The starting design, an 83-residue minibinder, laid its second and third helices across a largely nonpolar face of its target, a bacterial protein containing the LigA subunit domain of the extradiol ring-cleavage dioxygenase LigAB.

Starting design: NSPEEIIEELKEELLEMVEDVKELSDFMKEVYKKFAKLFVKMFKKFVEDNELSEEEVKEQKKKLKDFFKEILEAAVEKAKKAQ

Target: MSLNAVEKVFWEFGTDPDRIAAFRADPDGYLAPYRLEPDERDMVKRVDLKALAERGVSTLLTMMVWPMLKGPEGMPFSYLEHMNGGVMPPFPGMPPQS

Predicted starting complex, target first:
């Protein structure tokens, strides 16, 4: 399995819920062991999953991480809206946007 | 059990999981079934891009089912509050 550094961060969030708390408490310290480029580190800290996916981060991992960092109660709509630039995309069967 | 067979099993299991949630309207069941299909498509691409072994696919299938179950449990709680 050949995960890039960002994907390794996200993969490991899924292994232990205490990692999310550690990341929130000290993002720079938590991310220091990963070989992240400065812009990747910034995107992870902002939870900019759309930008990371545009750089080739697996959409599976972005979808799984989103509820861990932002809460599961808005899924799937919160994730889809974020990934579509803050605008809810057409999704068959979706309720009206207002 | 090839990776493709395991992925198809996951798809069927997720669709059945959604259909079994009695608290969801038919409309919301369709929403979560579309979500399940999208999720499985993302998993299939992940398996291909990372060349996961059969054993790795089996391990991830279990984690993905737990993930989806948590999402549905959150949806059920939201539906109960709307009643």
């Amino acid at each position: 399995m050949s995960l890039n550094a960002v994907e390794k961060v996200f993969w490991e969030f899924g292994t232990d819920p205490d990692r999310i708390a550690a990341f929130r408490a000290d993002p720079d310290g938590y991310l220091a062991p990963y070989r992240l480029e400065p812009d990747e580190r910034d995107m992870v800290k902002r939870v900019d999953l759309k930008a990371l996916a545009e750089r080739g981060v697996s959409t599976l991992l972005t979808m799984m991480v989103w509820p861990m960092l932002k809460g599961p109660e808005g899924m799937p709509f919160s994730y889809l809206e974020h990934m579509n630039g803050g605008v809810m995309p057409p999704f068959p069967g979706m309720p009206p946007q207002s | 059990n090839s990776p493709e067979e395991i992925i198809e099993e996951l798809k069927e299991e997720l669709l059945e999981m959604v259909e079994d949630v009695k608290e969801l309207s038919d409309f919301m069941k369709e929403v979560y079934k579309k979500f399940a299909k999208l999720f499985v498509k993302m998993f299939k691409k992940f398996v291909e891009d990372n060349e996961l072994s059969e054993e790795e696919v089996k391990e991830q299938k279990k984690k993905l089912k737990d993930f989806f179950k948590e999402i549905l449990e959150a949806a059920v709680e939201k539906a109960k509050k709307a009643q």

Helix 2 supplied most of the interface, including a row of phenylalanines, while helix 3 ran alongside from target Trp11 to Met75. All structures, and all verdicts on whether binding rose, fell or held, were computed rather than measured.

The first variant combined V31A, K34L, N50M and F67Y. Val31 had touched target Phe77, Lys34 target Phe91 and Pro92, Asn50 target Met1, and Phe67 target Met63, Met64 and Pro67. Computed binding went down sharply. No reliable pose emerged, though a hydroxyl at 67 may have suited its nonpolar surroundings poorly.

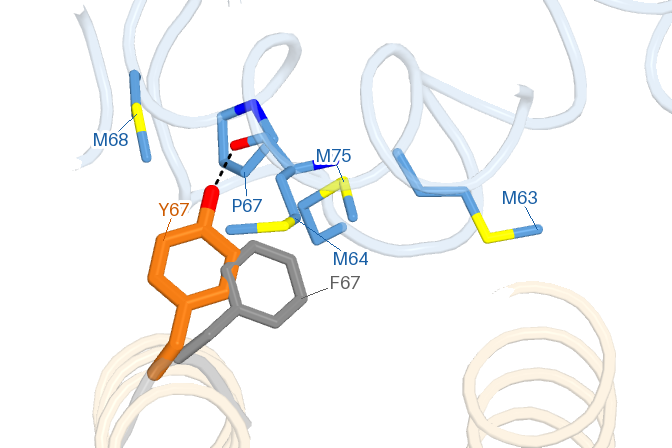
F67Y is shown near target Met63, Met64 and Pro67, with the old side chain gray, the new one orange and target residues blue. These views use one predicted model apiece and draw its polar contacts as dashes; the text follows the consensus of the predictions, so the two can differ.

K34R, M42Q, L64Y and I71Q came next. Met42 had rested on target Thr59, Leu60, Met63 and Tyr79, Leu64 on target Met64, and Ile71 on target Pro67, Pro72 and Met75. This variant was predicted to bind far worse and could not be placed with confidence. Burying two polar amides was plausibly costly.

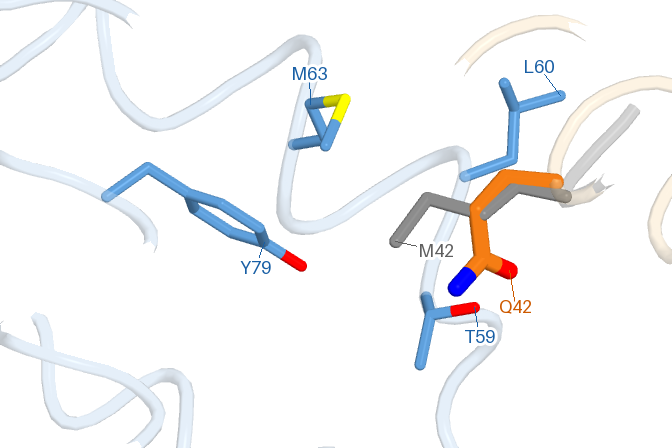
M42Q is overlaid on the earlier pose beside target Thr59, Leu60, Met63 and Tyr79.

F46V and L52V shortened two side chains that met target Met1, with Phe46 also reaching target Leu3, Trp11, Ser58, Leu60 and Leu61. The pair was predicted to impair binding severely. The pose was uncertain, but valine probably could not fill the space the ring had occupied.

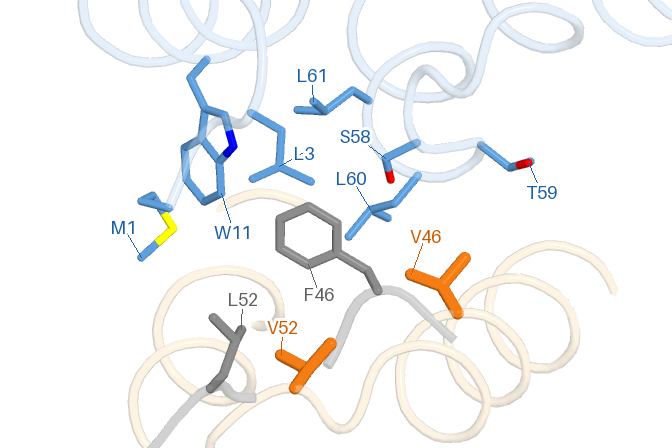
F46V and L52V appear with target Met1, Leu3, Trp11 and Leu60.

F35T, paired with N50L, replaced the ring lying on target Met63, Met75 and Pro76. The result was a much poorer predicted binder with no dependable pose. A small polar threonine would likely have left that patch uncovered.

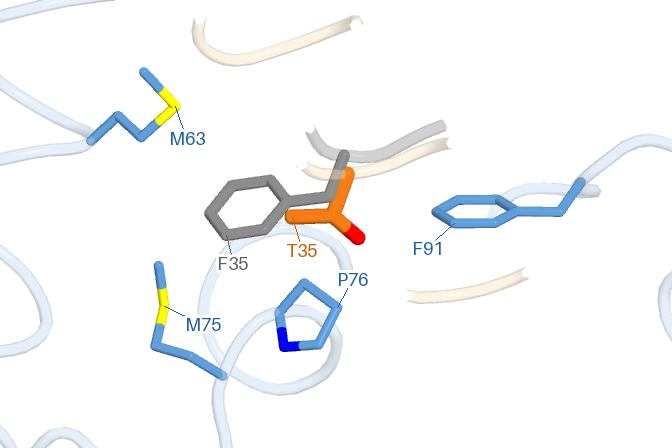
F35T is drawn against target Met63, Met75 and Pro76.

F35L changed the same ring, alongside Y32V. Tyr32 had touched target Pro76 and hydrogen-bonded to the backbone of target Met75. Computed binding fell steeply, leaving the placement unclear. Valine cannot make that side-chain bond, so leucine could not be judged separately.

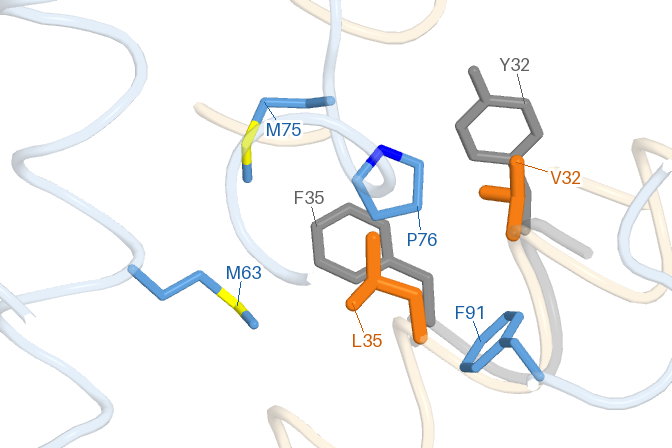
F35L and Y32V are overlaid on the earlier pose near target Met63, Met75 and Pro76.

M28I and V31I altered two neighbors of target Phe77, while F43T and F46Y altered two rings on target Leu60. The variant was expected to be a far weaker binder. Without a trustworthy pose, added polarity around target Leu60 was only a possible cause.

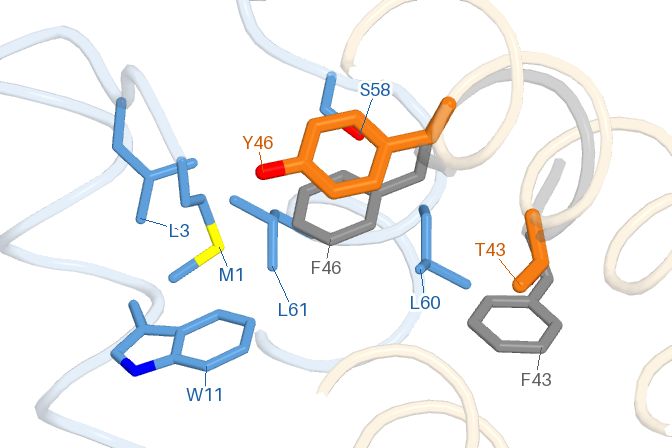
F46Y and F43T are superimposed on the earlier pose by target Trp11, Leu60 and Leu61.

F35M, M42E, F43H and L64M changed side chains that together covered target Leu60, Met63 and Met64. This variant was predicted to bind worse. Met35 and Glu42 both lacked their predecessors' contact with target Met63, and His43 only grazed target Leu60, although the new methionine at 64 reached it. Poorer nonpolar coverage, with a charge nearby, probably contributed.

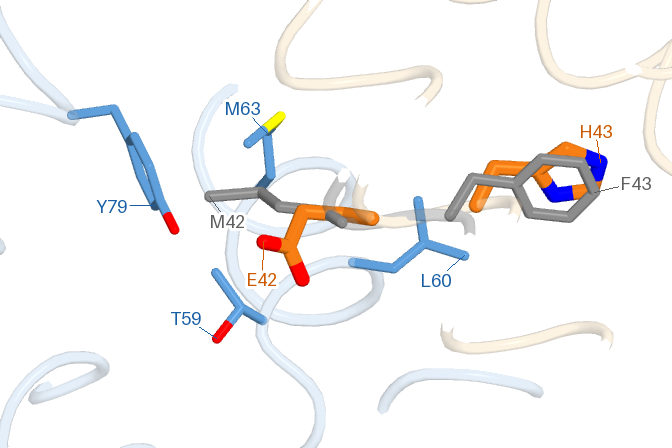
M42E and F43H appear beside target Thr59, Leu60 and Met63.

F27N, Q60L, K63R and K78I were also made on the starting design. Phe27 had lain on target Met94 and Pro95, and Gln60 on target Trp11; Lys63 had no steady partner, and Lys78 brushed target Glu73. The set was predicted to improve binding and became the working design. Arg63 hydrogen-bonded to the backbone of target Trp11 and lay against that residue and target Gly14. The binder's Leu60 kept the tryptophan contact, Ile78 settled on target Glu73, and Asn27 merely skimmed target Gly93. Arginine's reach and leucine's nonpolar surface may have outweighed the packing lost along helix 2, though no substitution was tested alone.

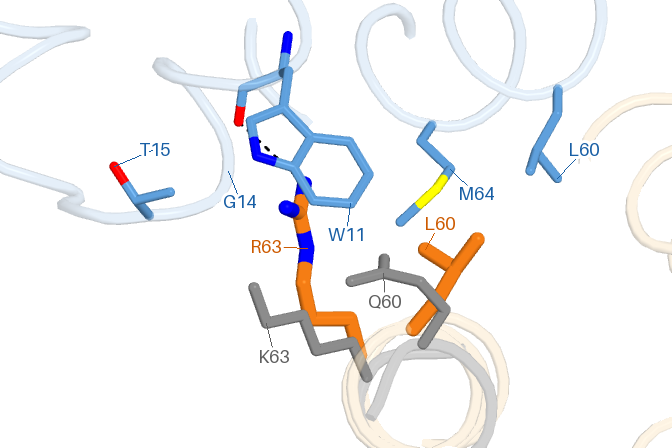
K63R and Q60L are shown with target Trp11, Gly14 and Thr15.

F43V and A75R followed. Phe43 now scarcely reached target Leu60, and Ala75 had no stable contact. Computed binding went up, and both substitutions joined the working design. Val43 sat against target Leu60, and Arg75 hydrogen-bonded to the backbone of target Glu73, although Ile71 lost target Pro67 and Pro72. The new bond, a positive charge near the glutamate or a better fit at 43 could each have helped.

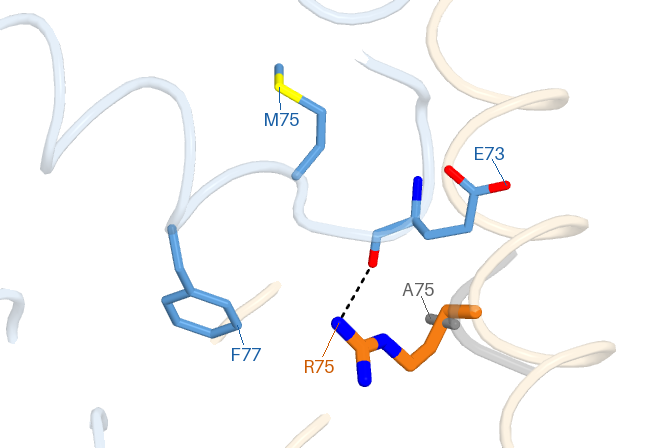
A75R is drawn with target Glu73, Met75 and Phe77.

K34V and I71F replaced the lysine on target Phe91 and Pro92 and the isoleucine on target Met75. The variant was a far poorer predicted binder. Both new residues kept those partners, but Tyr32 lost its hydrogen bond to target Met75, perhaps because the bulkier ring disturbed the fit there.

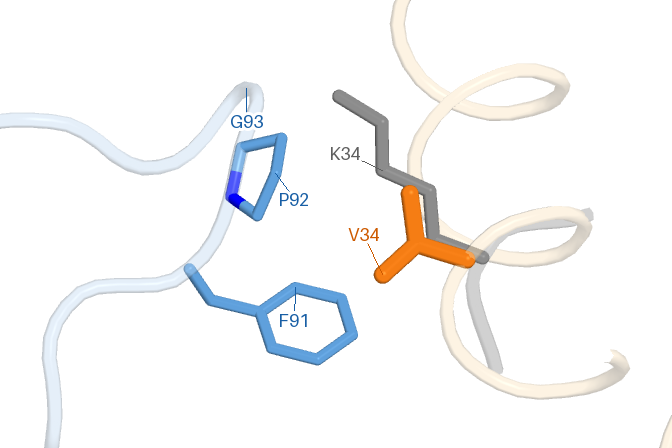
K34V appears next to target Phe91, Pro92 and Gly93.

In the combination F35P, F39L, R63H and I78Y, the outgoing phenylalanines had shared target Met63, Arg63 had held target Trp11, and Ile78 had touched target Glu73. Computed binding dropped heavily, with no credible pose. Proline likely disrupted helix 2, and histidine may have been too short to replace arginine.

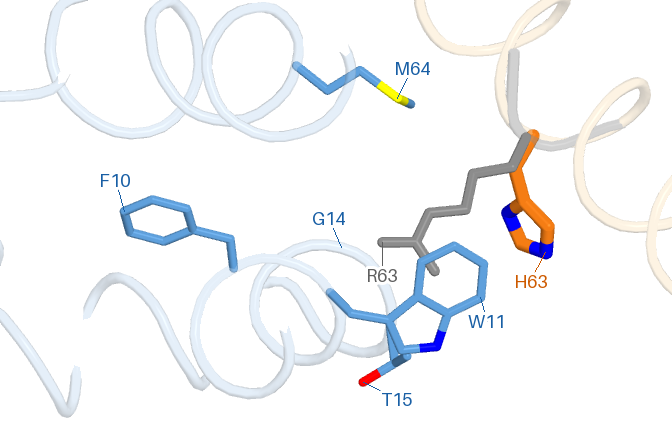
R63H is overlaid on the earlier pose near target Trp11 and Gly14.

K34E came with F67L, I71H and A74V, at three helix 3 positions that had covered the target from Met63 to Met75. The variant was predicted to bind much worse. Leu67 retained target Met64 but lost Met63 and Pro67, the latter taken up by His71, while Glu34 and Val74 kept their partners. Reduced coverage at 67 seemed a likely contributor.

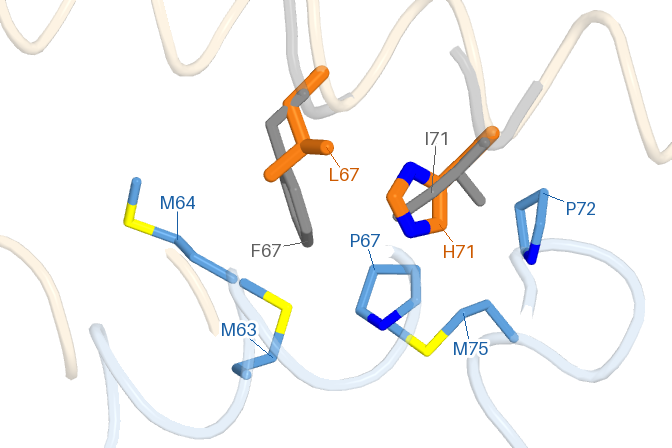
F67L and I71H are shown among target Met63, Met64, Pro67 and Met75.

N27H, M28I, F35R and N50T spanned helix 2. Asn27 had skimmed the target's tail, Met28 had met target Phe77, Phe35 target Met63, Met75 and Pro76, and Asn50 target Met1. These substitutions were predicted to impair binding greatly. The binder shifted, Arg35 lay on target Pro76 and Phe77 away from the methionines, and Tyr32 lost its hydrogen bond. The methionine patch probably could not accommodate a charge.

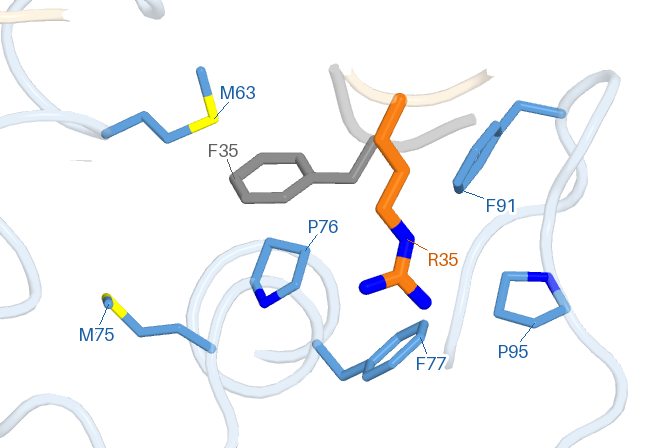
F35R appears with target Met63, Met75, Pro76 and Phe77.

Y32F, K34R, L38R and R75E were made together. Tyr32 and Arg75 had bonded to the target backbone, while Lys34 and, loosely, Leu38 had touched target Phe91. The variant was expected to be a much weaker binder. Its pose moved, Phe32 and Arg34 made only glancing contacts, and Arg38 and Glu75 found no steady partner. Removing two hydrogen-bond donors plausibly loosened this end.

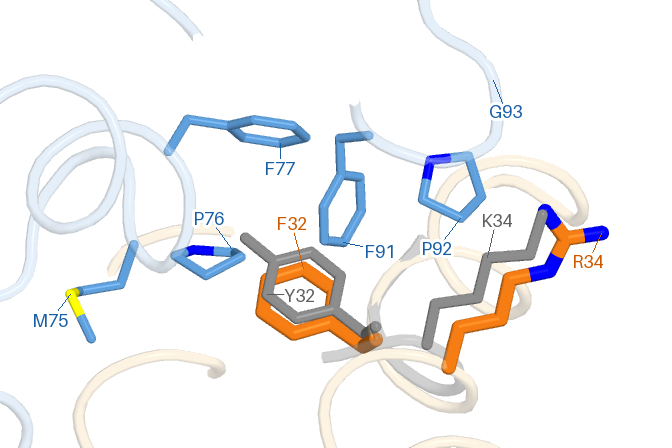
Y32F and K34R are drawn near target Met75, Pro76, Phe91 and Pro92.

F35Y and L38M changed residues near target Met63, while R63E and L64R replaced the arginine on target Trp11 and the leucine on target Leu60 and Met64. Computed binding went far down. No pose was convincing, but glutamate cannot donate arginine's hydrogen bond, and a charge at 64 would probably have faced nonpolar side chains.

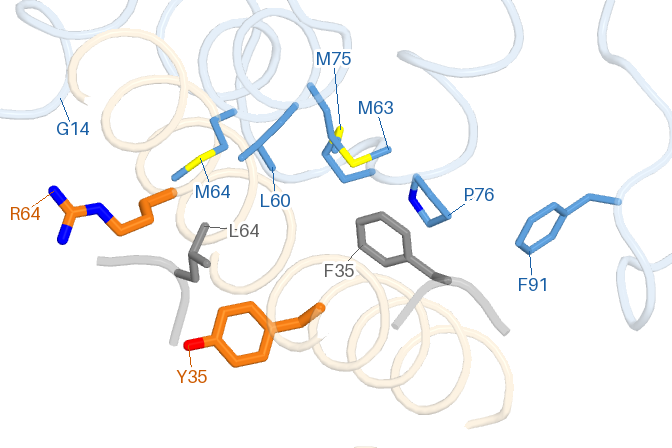
F35Y and L64R are superimposed on the earlier pose by target Leu60, Met63, Met64 and Met75.

Y32H, K34R, F46Y and L64R altered residues whose target partners had included Met75, Phe91, Trp11 and Met64, respectively. This was a much poorer predicted binder, and its placement was unresolved. Polar groups at 46 and 64 were again suspects.

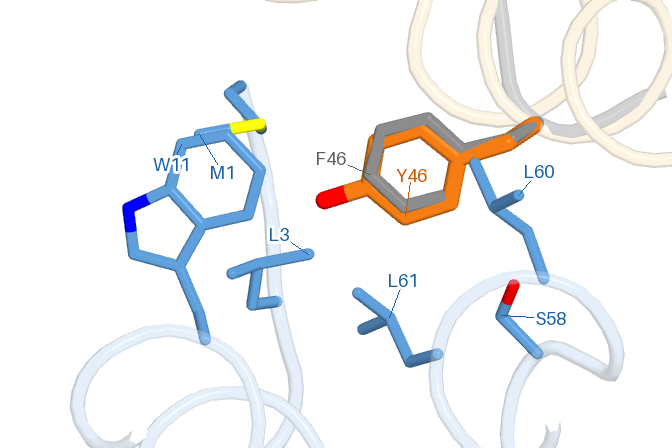
F46Y is overlaid on the earlier pose among target Leu3, Trp11, Leu60 and Leu61.

E56Y, R63W, L64M and F67W all lay on helix 3. Glu56 had grazed target Met1, Arg63 had bonded to target Trp11, and Leu64 and Phe67 had shared target Met64. The variant was predicted to bind far worse. Yet both tryptophans packed broadly, and Trp67 hydrogen-bonded to the backbone of target Met64. The arginine's bond was gone, and Phe46 and Asn50 left target Met1, but the contacts did not readily explain so large a loss.

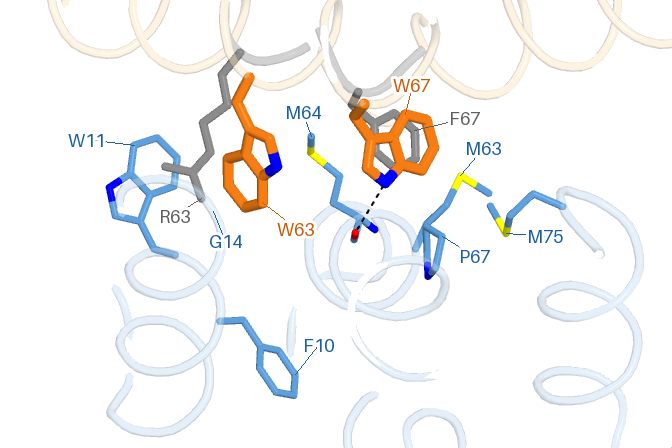
R63W and F67W are shown with target Trp11, Gly14, Met63 and Met64.

E30L, K34S, M42A and N50A all lay on helix 2. Glu30 had lacked a steady partner, Lys34 had touched target Phe91 and Pro92, Met42 target Thr59, Leu60 and Met63, and Asn50 target Met1. The variant was expected to be a stronger binder and became the working design. Leu30 reached target Pro92 and Gly93, Ser34 and Ala42 kept their partners despite being smaller, and Ala50 formed a backbone-to-backbone hydrogen bond with target Ser2. Leu38 also regained target Met63. Smaller side chains may have let the helix settle closer while leucine extended the nonpolar face, but their effects were not separated.

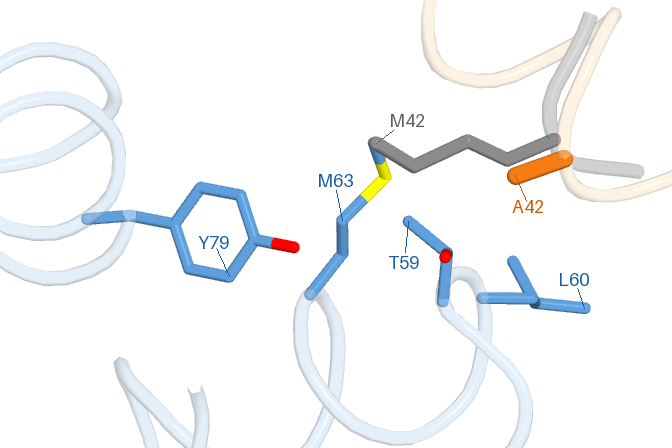
M42A appears against target Thr59, Leu60 and Met63.

That design was the best overall and was predicted to bind far better than the start. It carried F27N, E30L, K34S, M42A, F43V, N50A, Q60L, K63R, A75R and K78I.

Final design: NSPEEIIEELKEELLEMVEDVKELSDNMKLVYKSFAKLFVKAVKKFVEDAELSEEEVKELKKRLKDFFKEILEARVEIAKKAQ

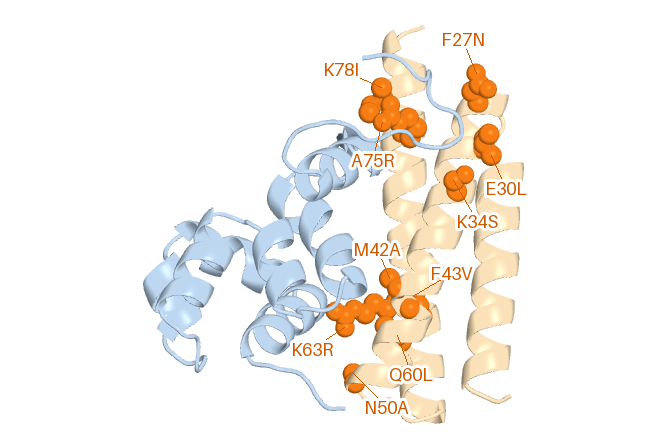
The whole final complex shows the target in pale blue and the binder in pale orange, with side chains that differ from the start as orange spheres.

Because substitutions always came in groups, the preferences at single positions remained inferences. The predictions favored a nonpolar core, with Phe35, Phe39 and Phe67 around target Met63, and Phe46 among target Leu3, Trp11, Leu60 and Leu61. Beside those rings they favored aliphatic residues on the binder: small ones at 42 and 43, leucine at 30, 60 and 64, and isoleucine at 71 and 78. Small residues also suited 34 and 50. Around the core, they favored side chains that donated hydrogen bonds to the target backbone, namely Tyr32 to target Met75, Arg63 to target Trp11 and Arg75 to target Glu73. They went against variants that gave up those donors, brought polar or charged groups into the core, put proline in helix 2, or exchanged Phe35, Phe46 or Phe67, even for another aromatic residue.